# Mutations in a minibinder against a Pseudoalteromonas DUF4145 protein

A tyrosine at the start of a helix, just past an acidic loop, marked the binding site on the DUF4145 domain-containing protein from Pseudoalteromonas. All structures and effects described here came from computation, not from experiment.

Target sequence: MEHSLADFLYDKCQNSDFLTAYLTGHLVIESLLKKQVAKVHSGVGAFSENMMFSNLIELCFKMEIITQDQLSVLKAINKMRNKLAHNLRYEPSSHELKDIYIKAKNAFSDMTDGLTQGIDSLSDPKWKHEPGDYTLSDLFIQISYDFDLLDEEAP

Starting minibinder (91 residues): MPKLTVKVNAKDAEIEVYDENGNQIDLKGPNSRFYSMKKGKRLLFISKLPAGKYYVKVKKDKDDDDEDDYVVDSNGNVYPIKDGEVTVTLQ

Backbone model:
Amino acid sequence: MEHSLADFLYDKCQNSDFLTAYLTGHLVIESLLKKQVAKVHSGVGAFSENMMFSNLIELCFKMEIITQDQLSVLKAINKMRNKLAHNLRYEPSSHELKDIYIKAKNAFSDMTDGLTQGIDSLSDPKWKHEPGDYTLSDLFIQISYDFDLLDEEAP
Amino acid sequence: MPKLTVKVNAKDAEIEVYDENGNQIDLKGPNSRFYSMKKGKRLLFISKLPAGKYYVKVKKDKDDDDEDDYVVDSNGNVYPIKDGEVTVTLQ
């Protein structure tokens, strides 16, 4: 039976609260970027295993694995993750998330059509994540698609 | 609440879902998603479906391969799509 990264992301995003879903998606991106570094240079890849995400994305940019626009999106994703991790009262608004999704649509291909659907859902100012909501998966699925790793085995 | 996944080997396939009364399930909003995937696949995910019977209809080009088109329910049961249609009962 095939266990794809897409299936894993869908399952985690729809079965978890916002914090858990977001952190899981962030970890998937981090894992994919480390794999990309290792594909370019195995020794640098080994070094990257212990990098903080902020340093990892700068490395990926300097190695030309990601573009400047993609770096900007990944910085915004990491900034929101840090807010979630350090502020028990932080509740991202639909507007804050929509801004990230719009930037991501401009920086990534949106070949899955997921970011367009996500932007439509986030245009409701009353939007809140709850189990069964696919909006968070739109972001992480598209980023994973662009890194050509969406078909990889889930952890 | 029950969910279903539709997997079709045609990236631009049209997928429709109807309840047992023939009412089309609204696929707009945050509880459903269409994704076009590599290797010519199209996926539909739907969550928060009441228990009951549903009809899944798929339209694709005549030249598209209909091999391995199917629906999966919350329990992992697989329902092959034959002649562009299948009935599933969600628990």

That tyrosine, Y134, lay near the target's Y10 and D138, and the binder met the site mainly through strands 3 and 4 and nearby loops. Each mutant was made from, and compared with, the best design so far, called the working design. All mutations were in the binder.

## 1. F45I and I46L

F45I with I46L was expected to hurt severely. On strand 4, F45 had rested against target Y10 and Y134, while I46 only grazed Y134. The mutant could not be placed reliably on the target. Isoleucine branches near the backbone and may have fitted poorly, but neither mutation was tested alone.

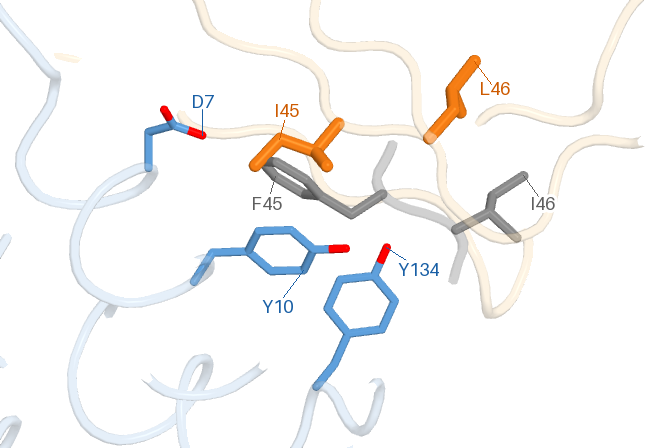
F45I and I46L near target D7, Y10 and Y134, with old side chains gray, new ones orange and target residues blue. Only one of the repeated predictions is pictured each time, with dashes for its possible hydrogen bonds; the text counts only contacts that most of the models share.

## 2. F45Q

F45Q alone was also expected to hurt greatly. It put a polar amide where a ring had met both target tyrosines, and no dependable complex emerged. This suggested a need for a nonpolar side chain.

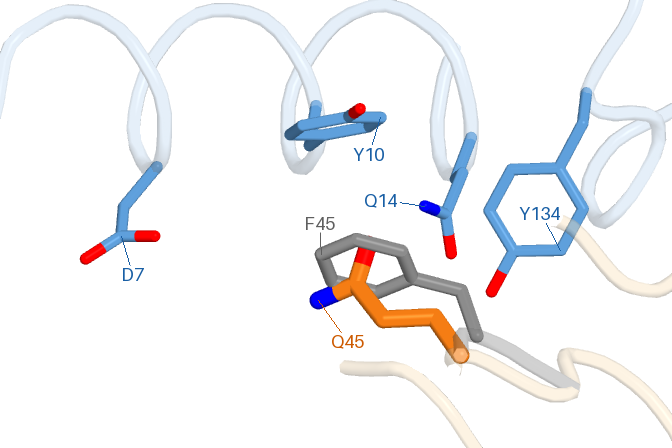
F45Q beside target D7, Y10, Q14 and Y134.

## 3. K7E and R33F

Together, K7E and R33F were expected to hurt badly. K7, on strand 1, had formed a salt bridge with target D7. R33, on strand 3, had lain against target Q117 and Y134, hydrogen-bonded to S121 and T135, and paired with D138. Both positive charges were lost, so either mutation could have caused the uncertain placement.

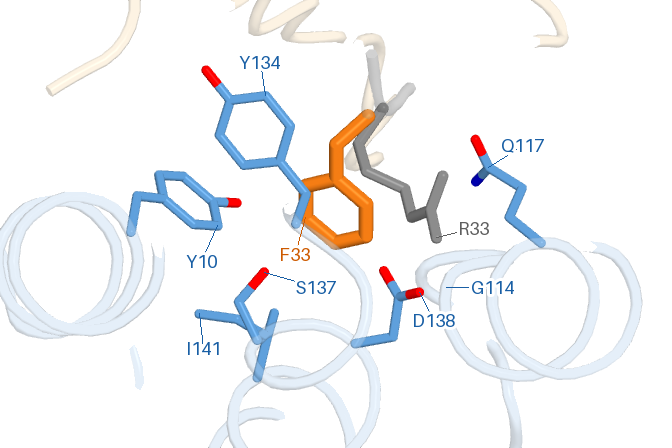
R33F, laid onto the earlier pose, near target Q117, Y134 and D138.

## 4. P30A and M37V

The pair P30A and M37V was expected to hurt considerably. The loop residue P30 had touched target D133 and shared a backbone hydrogen bond with Y134; M37, on strand 3, had reached target L150. A looser loop or a shorter side chain might each explain why the mutant found no clear fit.

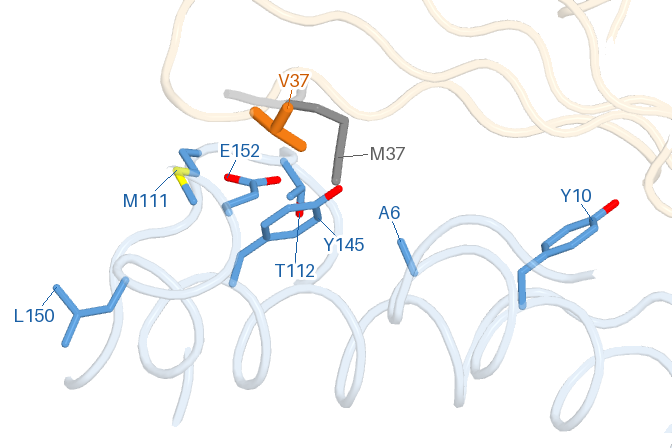
M37V near target Y10, Y145 and L150.

## 5. I25L and F45M

I25L with F45M was expected to help, and this mutant became the working design. Loop position 25 had no lasting target contact before or after, while M45 kept the contacts with target Y10 and Y134. A flexible nonpolar chain may have settled better against those rings, though the two mutations were not separated.

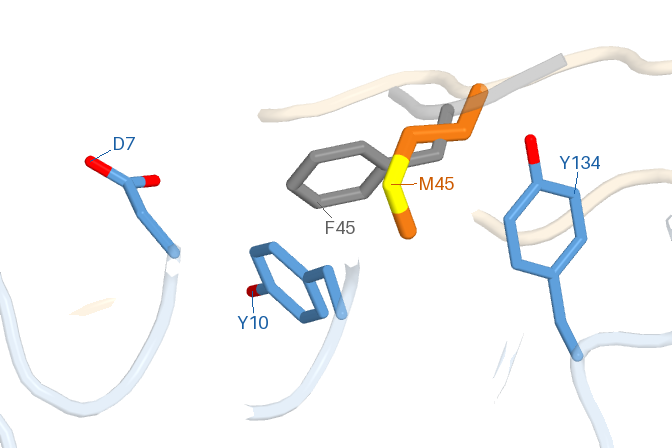
F45M beside target D7, Y10 and Y134.

## 6. Y35H

Y35H was expected to hurt a great deal. On strand 3, Y35 had nestled against target Y10, T112 and G114 and hydrogen-bonded to S137 and D138. Histidine, shorter and without the hydroxyl, probably could not span these partners, and the modelled complex became unreliable.

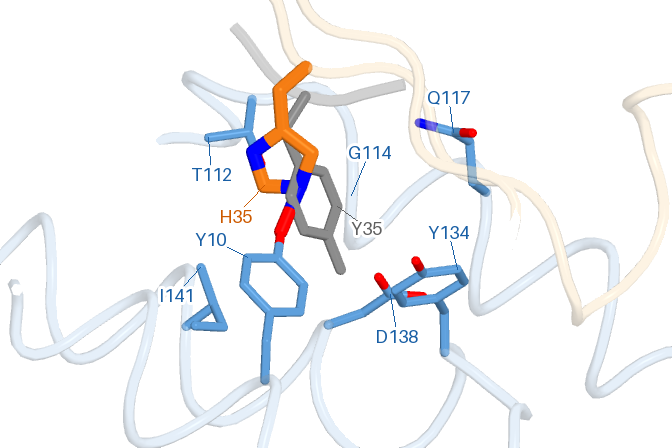
Y35H among target Y10, T112, G114 and D138.

## 7. N31G

The loop mutation N31G was expected to hurt sharply. N31 had hydrogen-bonded to the backbone of target G132. Glycine removed that side chain and added flexibility, either of which could explain the lack of a convincing binding mode.

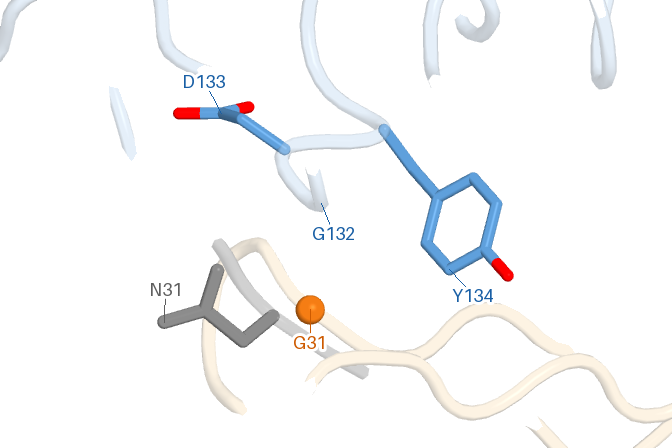
N31G beside target G132, D133 and Y134.

## 8. K3E

K3E was expected to hurt heavily. K3, in a loop, had only brushed target Q14, too little to explain why the mutant had no trustworthy placement. Repulsion from the acidic site was one possible cause.

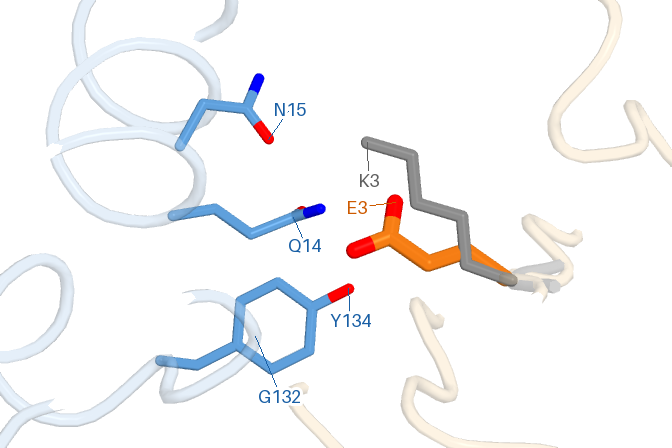
K3E, laid onto the earlier pose, near target Q14 and N15.

## 9. R33L and K48I

Combining R33L with K48I was expected to hurt severely. The nonpolar replacements could not supply the polar bonds of R33 or the salt bridge from loop residue K48 to target E130. The binder's position became uncertain, and the share of each mutation was unknown.

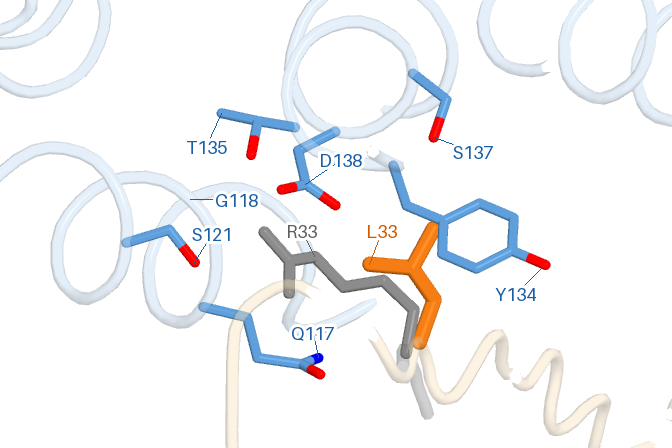
R33L, laid onto the earlier pose, near target S121, T135 and D138.

## 10. R33K

Even the conservative R33K was expected to hurt greatly. Lysine kept the charge, yet gave no credible complex. Arginine's broad guanidinium group was probably needed to engage target S121, T135 and D138 at once.

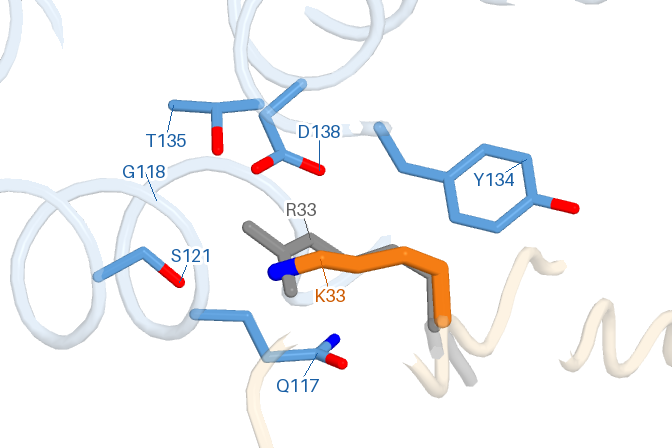
R33K, laid onto the earlier pose, near target S121, T135 and D138.

## 11. R33Y

R33Y was likewise expected to hurt badly. Tyrosine offered bulk and a hydroxyl but no charge for target D138, and the mutant was not placed with any certainty. Arginine's combination of reach, charge and hydrogen bonding again appeared to matter.

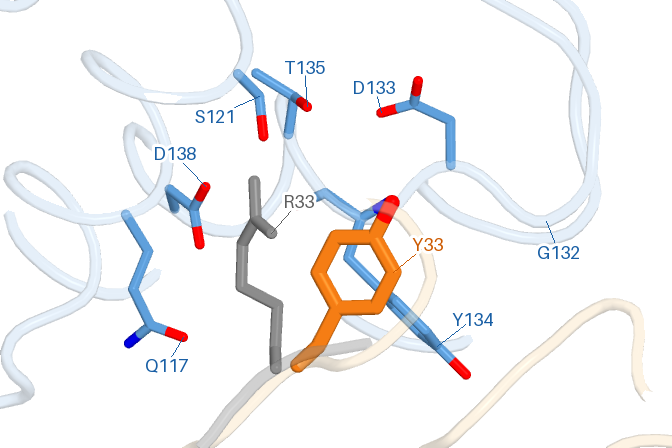
R33Y, laid onto the earlier pose, near target Q117, Y134 and D138.

## 12. M37R

M37R was expected to hurt substantially. In the working design, M37 made only glancing contact with target A6, Y10 and Y145. Arginine yielded no reliable fit, perhaps because a bulky charged group suited this largely nonpolar patch poorly.

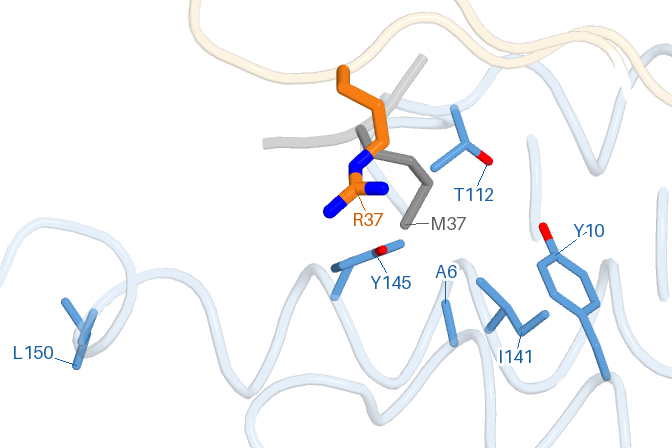
M37R among target A6, Y10, I141 and Y145.

## 13. N31D

Despite its similar shape, N31D was expected to hurt greatly. Aspartate cannot donate a hydrogen bond to the backbone of target G132, and it would bring negative charge near D133. As with glycine, the complex was poorly defined, pointing to a need for the amide.

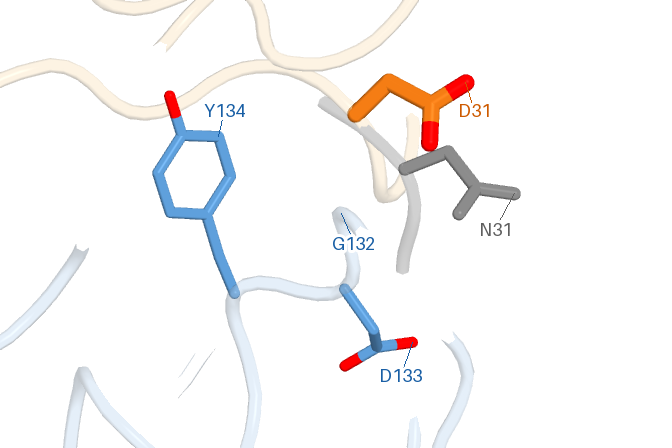
N31D beside target G132, D133 and Y134.

## 14. V78E

V78E was expected to help and was carried into the working design. On strand 7, neither valine nor glutamate held a consistent contact with the target, so the contacts did not explain the gain.

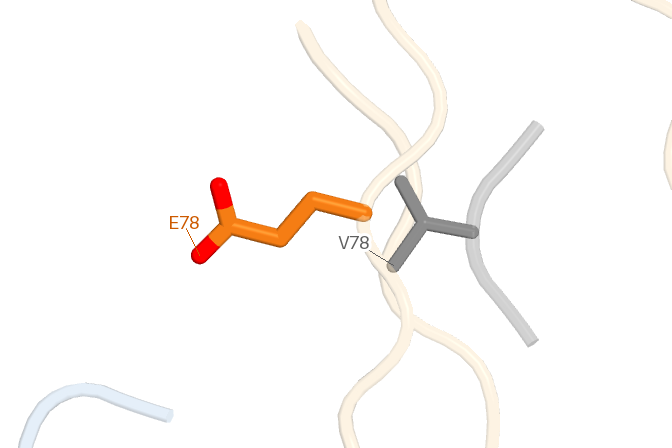
V78E, with no target residue close enough to be drawn.

## 15. M45L

M45L was expected to help, and it was retained. Leucine preserved the contacts with target Y10 and Y134, and binder M37 gained one with target I141. Nonpolar like methionine but less flexible, and branched farther from the backbone than isoleucine, leucine may have seated the strands more snugly.

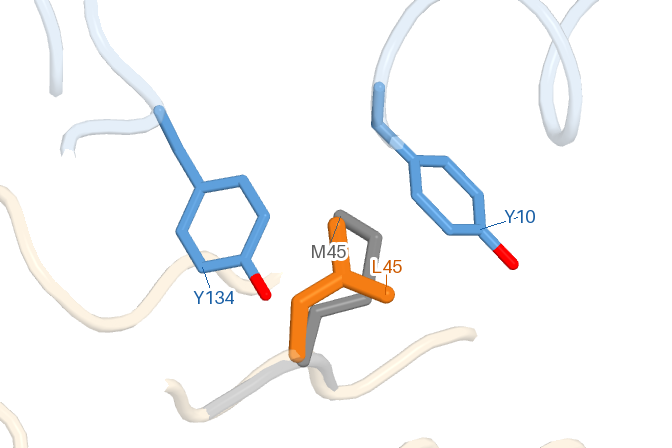
M45L beside target Y10 and Y134.

## The best design and what the target wanted

The best design carried I25L, F45L and V78E. It was expected to be far better than the start, and its interface was predicted with confidence.

Final sequence: MPKLTVKVNAKDAEIEVYDENGNQLDLKGPNSRFYSMKKGKRLLLISKLPAGKYYVKVKKDKDDDDEDDYVVDSNGNEYPIKDGEVTVTLQ

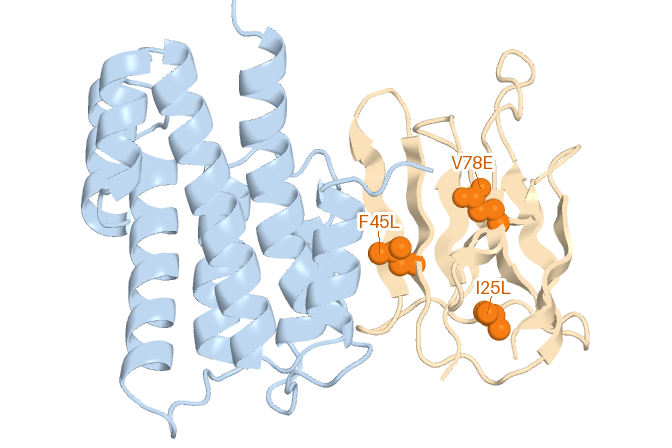
The final complex, with the target pale blue, the binder pale orange and side chains that differ from the start as orange spheres.

The predictions favored arginine at binder position 33, facing target S121, T135 and D138; tyrosine at 35, bonding to S137 and D138; and asparagine at 31, bonding to the G132 backbone. Against target Y10 and Y134 they favored a nonpolar residue at 45, leucine most of all, and near I141, methionine at 37. Binder P30, F34 and S36 added backbone hydrogen bonds.

Binder K3, K7, K38 and K48 paired with target D11, D7, D148 and E130, respectively, in the final model, although only K3 was mutated alone. Negative charge was favored at 78, away from the interface. The predictions argued against acidic residues at 3 or 31, glycine at 31, histidine at 35, arginine at 37, glutamine at 45, and every tested replacement of R33, even lysine.